# Antibody substitutions against a HepT-like protein

The target is the HepT-like ribonuclease domain-containing protein from Dermacoccus barathri.

Target sequence: MSPTGRTPAENVEEARYHVQFVVTYLDEPATQVATNAIAMRLSAALEAISALPVEMRDRVCMGEWMEMWGMRKRIAHGYALTDGRLLRTTAERDVPTLLTRLAAELT

Starting antibody Fv (heavy chain H: and light chain L:, each numbered sequentially): VH: QVQLVQSGAEVKKPGASVKVSCKASGYTSDSPAMHWVRQAPGQGLEWMGWIRFLKGRANFAQIFQGRVTLTRDTSISTAYMDLNRLKSDDTAVYYCARRGEPGSSTPSYRLRVWGAGTTVTVSS VL: DIQMTQSPSSLSASVGDRVTITCQASQDNFDYLNWYQQQPGKAPKLLIYDASTLVTGVPSRFSGSGSGTDFTFTISSLQPEDIGTYYCQQRYESFTFGGGTKLEIK

A model of the two together, with the target as the first chain:
């Protein structure tokens, strides 16, 4: 039983939902508003992924869970203004693959 | 693998409307936004706007407000650009463009994938 | 919107020459600046993204530099296949293109 009371499938769908918005915002102009929206959506997705069974989480993240969780902690630390370019570069690199893997878990 | 296939050339009179389609294939998700860019003969590239497939929300360059409508049909992975009240200086090639797919060594959130263009000619 | 002033509007150079094209933004775009090549009759092709990062598979003779408002695109040794028009594009506050630089080979 996850801490949230959600099933693994429910947490995967929650994460996929938020990651879809991240993908969308990454296509938009790289404004501070869009960057903040990416940060909030990605943080919510990583929270849902953190509640997955370890083997499923490892499959979704391809062994990079600790790096992804590190990014969530940086977002929570509140330095998005100075690290906005880093946040966007990391999301552009990793989030499209994350979306594909989350979708695969639902089939 | 991924590609954008656009509808064929159009010839229109001033005051008419045109609707250009752009079908995406080879993508694993329909969430990427579709961008529209035009190029008049002998001129540079001009960004027109984008549309999100997720919620159908669109945003436009200011000079096109009130004349351009962007829509999409997610069931066939197709975006549409509708331009009304056509003028002769709307004669251009109209491109759709989108990001690439995950798994590329190049980050995808650039206009990497382009359609071949749709020529719209506006003449009396 | 951020305005992009690209220069020169055209240039003619010989094979082997070093070619330099500049782009000036009306305000800081935080290096969200891309360079495209458009060969005659073709759709634009992305060469460089985020000011200086070369797209995989693009020849190393192409490079980008600069930051803030002043950006430079360079072809270190011009080749016959490099003909076309080159565009900068900022994506910080819209997707504004520069006016283009038409490159011809002598």
């Amino acid at each position: 039983m996850s801490p949230t009371g959600r099933t693994p499938a429910e947490n995967v769908e929650e994460a996929r939902y938020h990651v879809q918005f991240v993908v969308t915002y990454l296509d938009e102009p790289a404004t501070q508003v869009a960057t903040n929206a990416i940060a909030m959506r990605l943080s919510a997705a990583l929270e849902a992924i953190s509640a997955l069974p370890v083997e499923m989480r490892d499959r979704v993240c391809m062994g990079e869970w600790m790096e992804m969780w590190g990014m969530r902690k940086r977002i929570a630390h509140g330095y998005a203004l100075t690290d906005g370019r880093l946040l966007r570069t990391t999301a552009e690199r990793d989030v499209p693959t994350l979306l594909t893997r989350l979708a695969a878990e639902l089939t | 693998q991924v590609q954008l296939v656009q509808s064929g050339a159009e010839v229109k009179k001033p005051g008419a409307s045109v609707k250009v389609s752009c079908k995406a294939s080879g993508y694993t998700s329909d969430s990427p936004a579709m961008h529209w860019v035009r190029q008049a003969p002998g001129q540079g590239l001009e960004w027109m706007g984008w549309i999100r497939f997720l919620k159908g929300r669109a945003n436009f360059a200011q000079i096109f407000q009130g004349r351009v409508t962007l829509t999409r049909d997610t069931s066939i992975s197709t975006a549409y650009m509708d331009l009304n009240r056509l003028k002769s200086d709307d004669t251009a090639v109209y491109y759709c463009a989108r990001r690439g797919e995950p798994g590329s060594s190049t980050p995808s959130y650039r206009l990497r994938v382009w359609g071949a263009g749709t020529t719209v000619t506006v003449s009396s | 919107d951020i305005q992009m002033t690209q220069s020169p509007s055209s240039l003619s150079a010989s094979v082997g020459d070093r070619v330099t094209i500049t782009c000036q933004a009306s305000q800081d775009n935080f290096d969200y600046l891309n360079w495209y090549q458009q060969q005659p009759g073709k759709a634009p092709k992305l060469l460089i993204y985020d000011a200086s990062t070369l797209v995989t598979g693009v020849p190393s003779r192409f490079s980008g530099s600069g930051s803030g408002t002043d950006f430079t695109f360079t072809i270190s040794s011009l080749q016959p296949e490099d003909i076309g028009t080159y565009y900068c594009q900022q994506r910080y506050e819209s997707f504004t293109f520069g006016g283009g630089t038409k490159l011809e080979i002598k």

All structures and binding outcomes here are computed, not measured.

## Round 1: L:F30W

L:Phe30, in CDR-L1, only grazes target Arg85. What does a larger ring do?

Prediction: The substitution is predicted to be neutral. Tryptophan packs against Arg85, but without evident gain, so the starting design remains the running best.

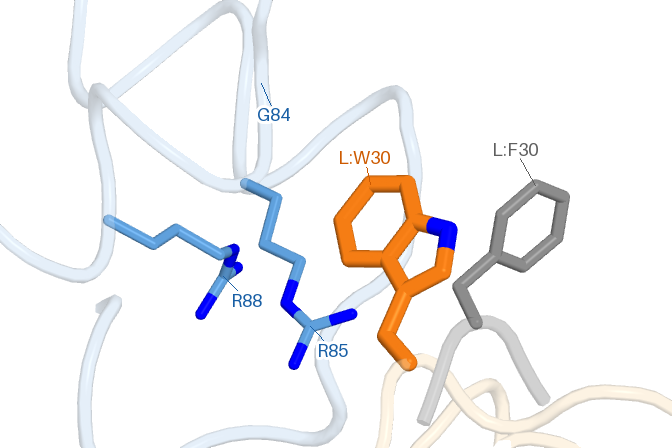
L:F30W near target Gly84, Arg85 and Arg88, with the old side chain gray, the new one orange and target residues blue. Only one of the repeated predictions is pictured each time, with dashes for its possible hydrogen bonds; the text counts only contacts that most of the models share.

## Round 2: L:F95W

L:Phe95, in CDR-L3, rests against target loop residues Glu28 and Pro29. How does tryptophan compare?

Prediction: The variant comes out behind in the prediction. It cannot be placed reliably on the target, perhaps because the bulkier ring crowds this loop.

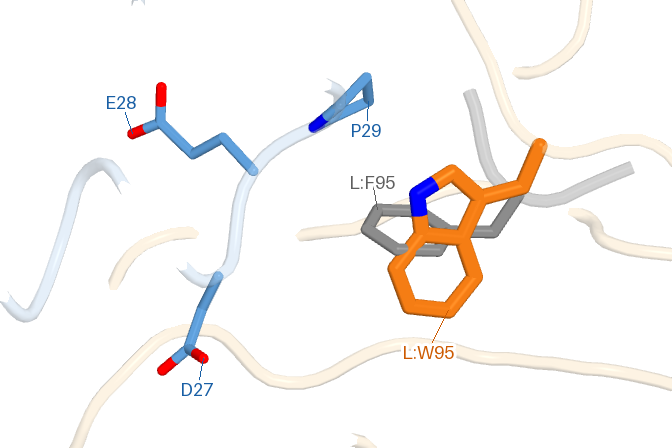
L:F95W near target Asp27, Glu28 and Pro29.

## Round 3: L:Y92N

L:Tyr92, also in CDR-L3, lies against target Ala30. Can a small polar residue serve here?

Prediction: Predicted binding is weaker, and the binding geometry is uncertain. Asparagine probably offers too little surface to cover the alanine.

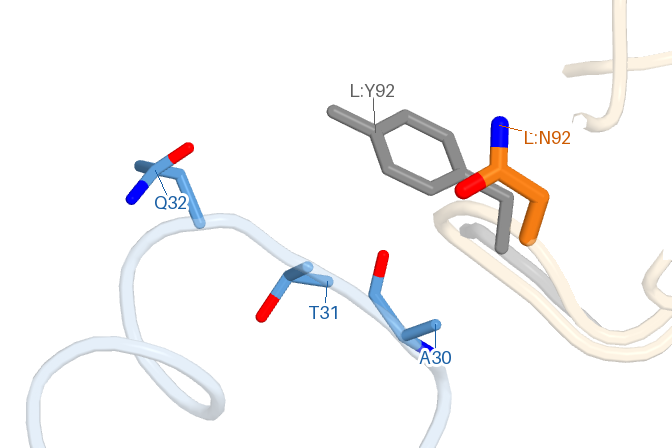
L:Y92N near target Ala30, Thr31 and Gln32.

## Round 4: L:Y32L

L:Tyr32, in CDR-L1, contacts target Ala30 and Arg88. What happens with leucine?

Prediction: The modelled interface is about as good as before, and the substitution is not kept. Leucine only brushes Ala30, but H:Trp50 now meets target Pro29 and L:Phe30 packs against target Arg85, which may compensate.

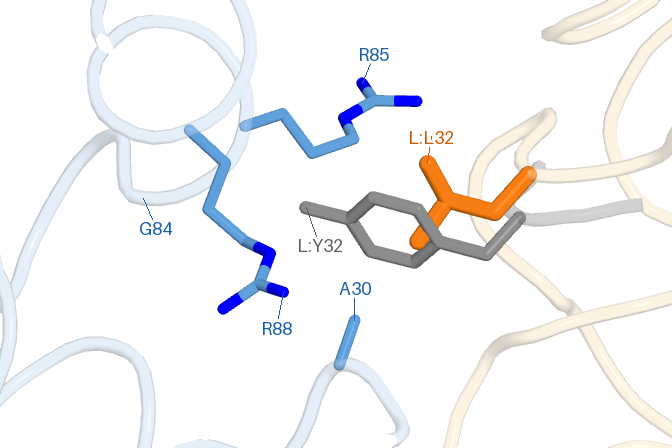
L:Y32L near target Ala30, Gly84, Arg85 and Arg88.

## Round 5: L:D31E

L:Asp31, in CDR-L1, forms a salt bridge with target Arg85. Does a longer acid matter?

Prediction: Predicted binding is essentially unchanged, so aspartate stays. Glutamate keeps the bridge and adds packing against Arg85, suggesting that either length suits this flexible partner.

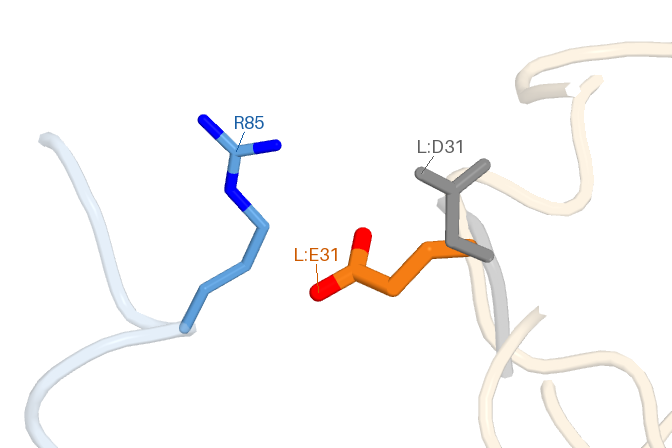
L:D31E near target Arg85.

## Round 6: H:R99S

H:Arg99, in CDR-H3, leans on target Val23 and Asp27. What follows from shortening it to serine?

Prediction: The change is computed to be neutral and is not adopted. Serine makes no lasting contact, and other contacts shift: H:Trp50 reaches target Asp27, H:Pro107 meets target Glu92, and H:Ser105 replaces H:Pro102 against target Pro96. These gains may offset the losses, which include the H:His35 hydrogen bond to Asp27.

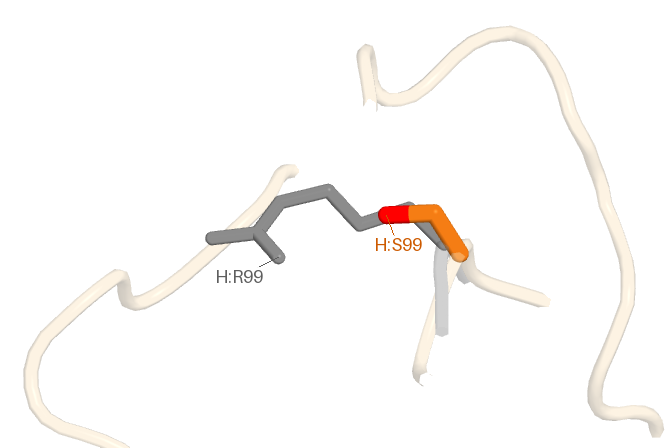
H:R99S, with no target residue close enough to draw.

## Round 7: L:Y92P

L:Tyr92 still covers target Ala30. How does proline fare?

Prediction: Proline is predicted to be deleterious, and no dependable pose emerges. It removes both the aromatic ring and the backbone NH, and may distort CDR-L3.

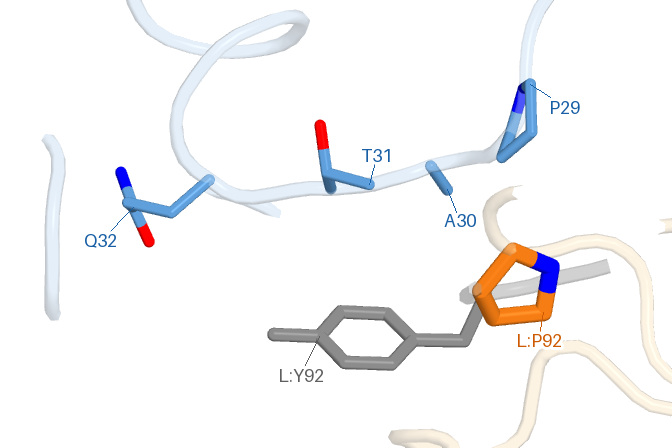
L:Y92P, laid onto the running best's pose, near target Pro29, Ala30, Thr31 and Gln32.

## Round 8: H:T28F

H:Thr28, in CDR-H1, has no persistent contact with the target. What does phenylalanine do there?

Prediction: The modelled interface improves greatly, and this becomes the running best. H:Phe28 makes no lasting contact either. Elsewhere, L:Arg91 gains hydrogen bonds to the backbone of target Leu26 and Glu28, while H:His35 loses its bond to target Asp27. The effect seems indirect, possibly through the shape of CDR-H1.

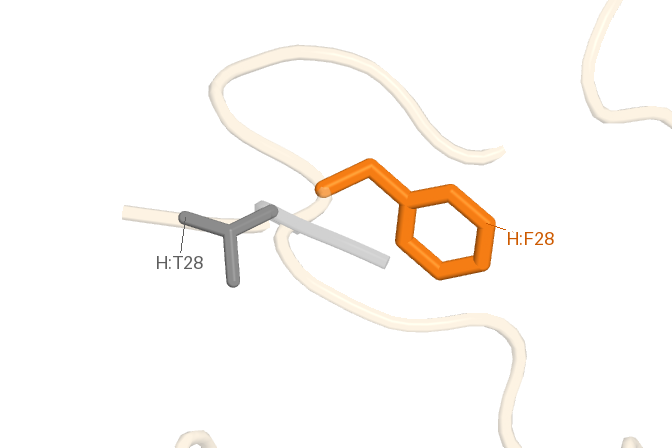
H:T28F, with no target residue close enough to draw.

## Round 9: H:S31V

H:Ser31, in the same loop, also lacks a stable target contact. What about valine?

Prediction: Predicted binding is much weaker, with no reliable placement. Contacts do not explain this, though a branched, nonpolar side chain might disturb the loop.

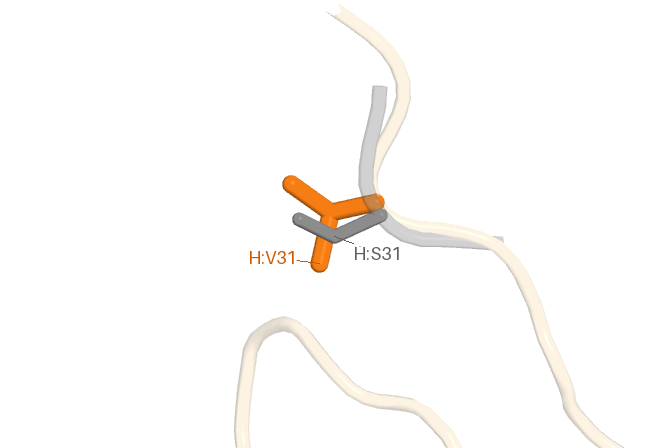
H:S31V, laid onto the running best's pose, with no target residue close enough to draw.

## Round 10: L:Y32D

In the running best, L:Tyr32 touches target Ala30, Arg85 and Arg88. How does an acid fare beside these arginines?

Prediction: Aspartate is computed to be strongly unfavorable, leaving the pose unresolved. Since leucine was tolerated in the starting design, the position may need nonpolar bulk more than complementary charge.

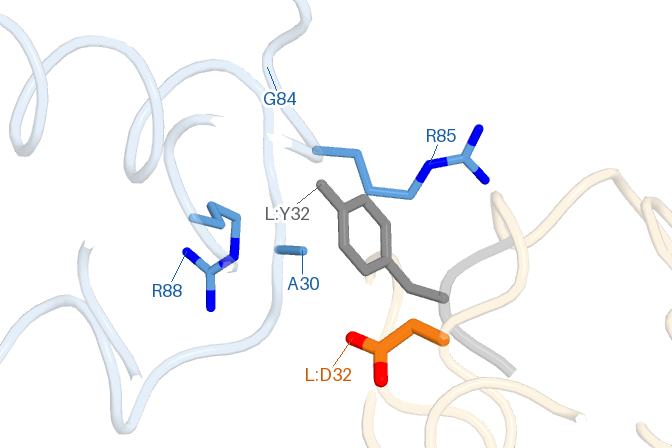
L:Y32D near target Ala30, Gly84, Arg85 and Arg88.

## Round 11: H:Y109L

H:Tyr109, in CDR-H3, spans target helix residues Leu26, Asp27, Glu92 and Pro96. Can leucine take its place?

Prediction: The variant comes out far behind in the prediction and has no trustworthy pose. Leucine probably lacks the breadth to bridge these two stretches of helix.

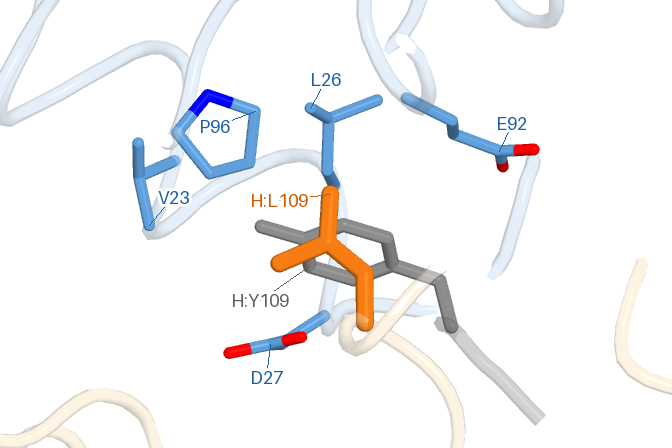
H:Y109L near target Val23, Leu26, Asp27, Glu92 and Pro96.

## Round 12: H:P32R

H:Pro32, in CDR-H1, sits at the edge of contact with target Asp27. What does a positive charge bring?

Prediction: Arginine is predicted to be highly deleterious. With the pose uncertain, no salt bridge can be claimed. The loop may depend on proline's rigidity or compactness.

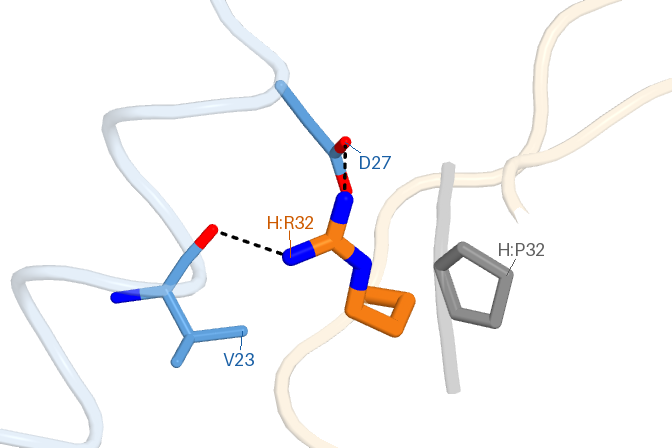
H:P32R near target Val23 and Asp27.

## Round 13: H:P32L

H:Pro32 still just skims target Asp27. Is uncharged leucine any different?

Prediction: The modelled interface deteriorates sharply, again without a settled pose. Both replacements are larger and more flexible than proline, which points to shape more than charge.

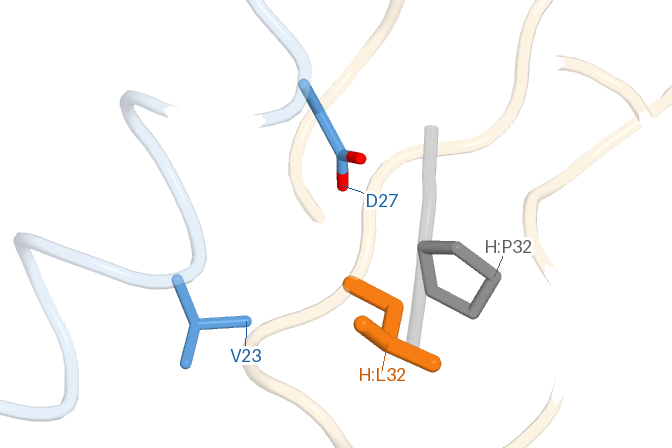
H:P32L near target Val23 and Asp27.

## Round 14: L:Y92L

L:Tyr92 now packs against target Ala30 and Thr31 and forms backbone hydrogen bonds with both. What changes with leucine?

Prediction: Predicted binding is far weaker. The backbone bonds and Ala30 packing survive, but Thr31 packing goes. H:Ala33 also loses target Asp27, and L:Arg91 its bond to target Leu26. New contacts from H:His35, H:Arg52 and H:Leu54 apparently cannot compensate.

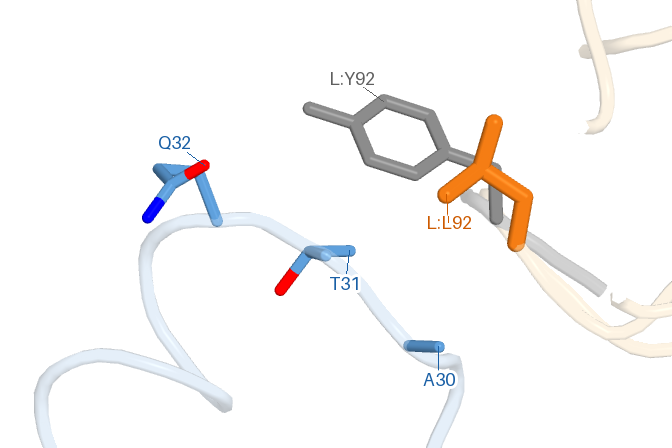
L:Y92L near target Ala30, Thr31 and Gln32.

## Round 15: L:Y92F

L:Tyr92 holds the same contacts with target Ala30 and Thr31. Does its hydroxyl matter?

Prediction: Phenylalanine is computed to be unfavorable, though less so than leucine. It too keeps the backbone bonds and Ala30 packing while losing Thr31 packing. Both ring and hydroxyl appear to contribute.

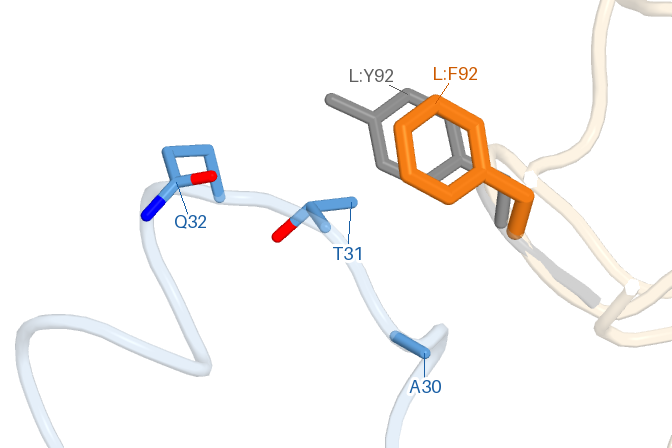
L:Y92F near target Ala30, Thr31 and Gln32.

## Round 16: H:T106G

H:Thr106, in CDR-H3, makes no sustained target contact. What if its side chain is removed?

Prediction: Glycine is predicted to be beneficial and joins H:T28F in the running best. It gains no contact that would explain this, but its backbone freedom may help the loop settle.

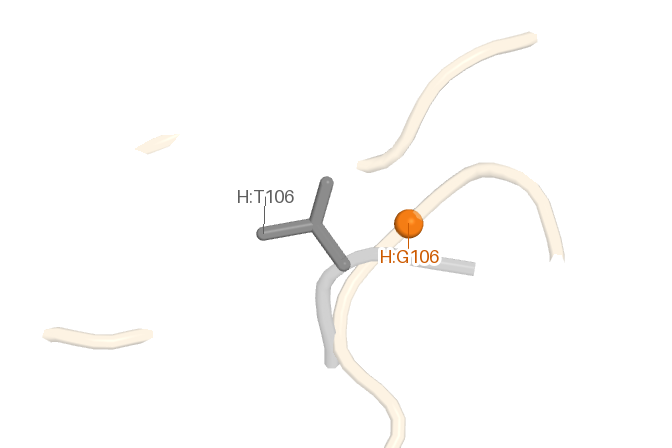
H:T106G, with no target residue close enough to draw.

## Round 17: H:A33L

H:Ala33, in CDR-H1, sits against target Asp27. What does a larger nonpolar side chain do?

Prediction: The variant comes out ahead in the prediction and becomes the running best. H:Leu33 packs against target Asp27 and Glu28, and its backbone hydrogen-bonds to Asp27. H:Arg52 gains a salt bridge to Asp27 and a hydrogen bond to the backbone of target Thr24. H:Arg57 pairs with Glu28, while H:Trp50 loses contact with it. Leucine plausibly fills space and helps align these charges.

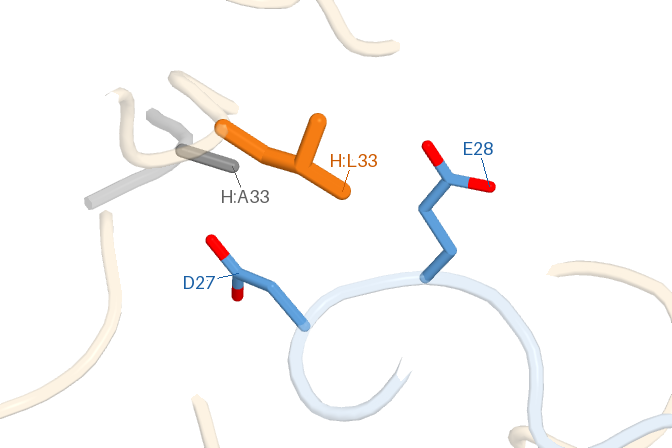
H:A33L near target Asp27 and Glu28.

## The resulting design

The best design overall carries H:T28F, H:A33L and H:T106G. Its predicted binding is far stronger than at the start, and its interface is modelled with confidence.

Final sequence: VH: QVQLVQSGAEVKKPGASVKVSCKASGYFSDSPLMHWVRQAPGQGLEWMGWIRFLKGRANFAQIFQGRVTLTRDTSISTAYMDLNRLKSDDTAVYYCARRGEPGSSGPSYRLRVWGAGTTVTVSS VL: DIQMTQSPSSLSASVGDRVTITCQASQDNFDYLNWYQQQPGKAPKLLIYDASTLVTGVPSRFSGSGSGTDFTFTISSLQPEDIGTYYCQQRYESFTFGGGTKLEIK

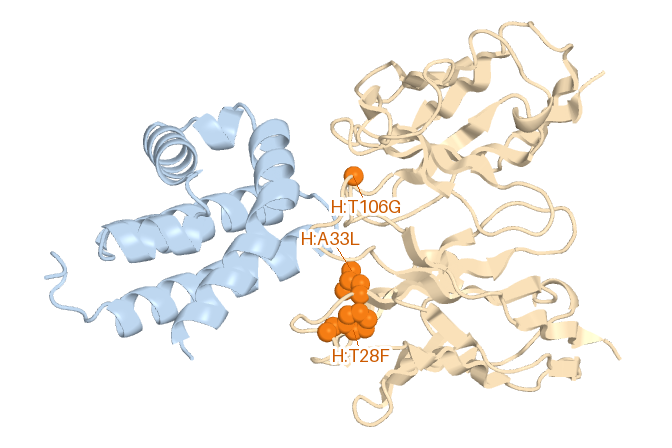
The final complex, with the target pale blue, the binder pale orange and side chains that differ from the start as orange spheres.

## What this target wants from a binder

The predictions favor leucine at H:33 against target Asp27 and Glu28, in an interface where H:Arg52 and H:Arg57 pair with these acids and H:Arg110 pairs with target Glu92. L:Arg91 hydrogen-bonds to the target backbone at Leu26, Glu28 and Ala30. These four arginines were never varied, so their importance is inferred from contacts alone.

Aromatic residues supply much of the packing. The models prefer tyrosine at H:109 across the target's helices, tyrosine at L:92 over target Ala30 and Thr31, and phenylalanine at L:95 against target Pro29. L:32 appears to need nonpolar bulk beside target Arg85 and Arg88. Away from direct contact, H:Phe28 and H:Gly106 are favored, possibly for their effect on loop shape.

The predictions argue against replacing L:Tyr92 or H:Pro32, and against valine at H:31, leucine at H:109, aspartate at L:32 and tryptophan at L:95. A nearby opposite charge or an extra contact does not by itself ensure stronger predicted binding.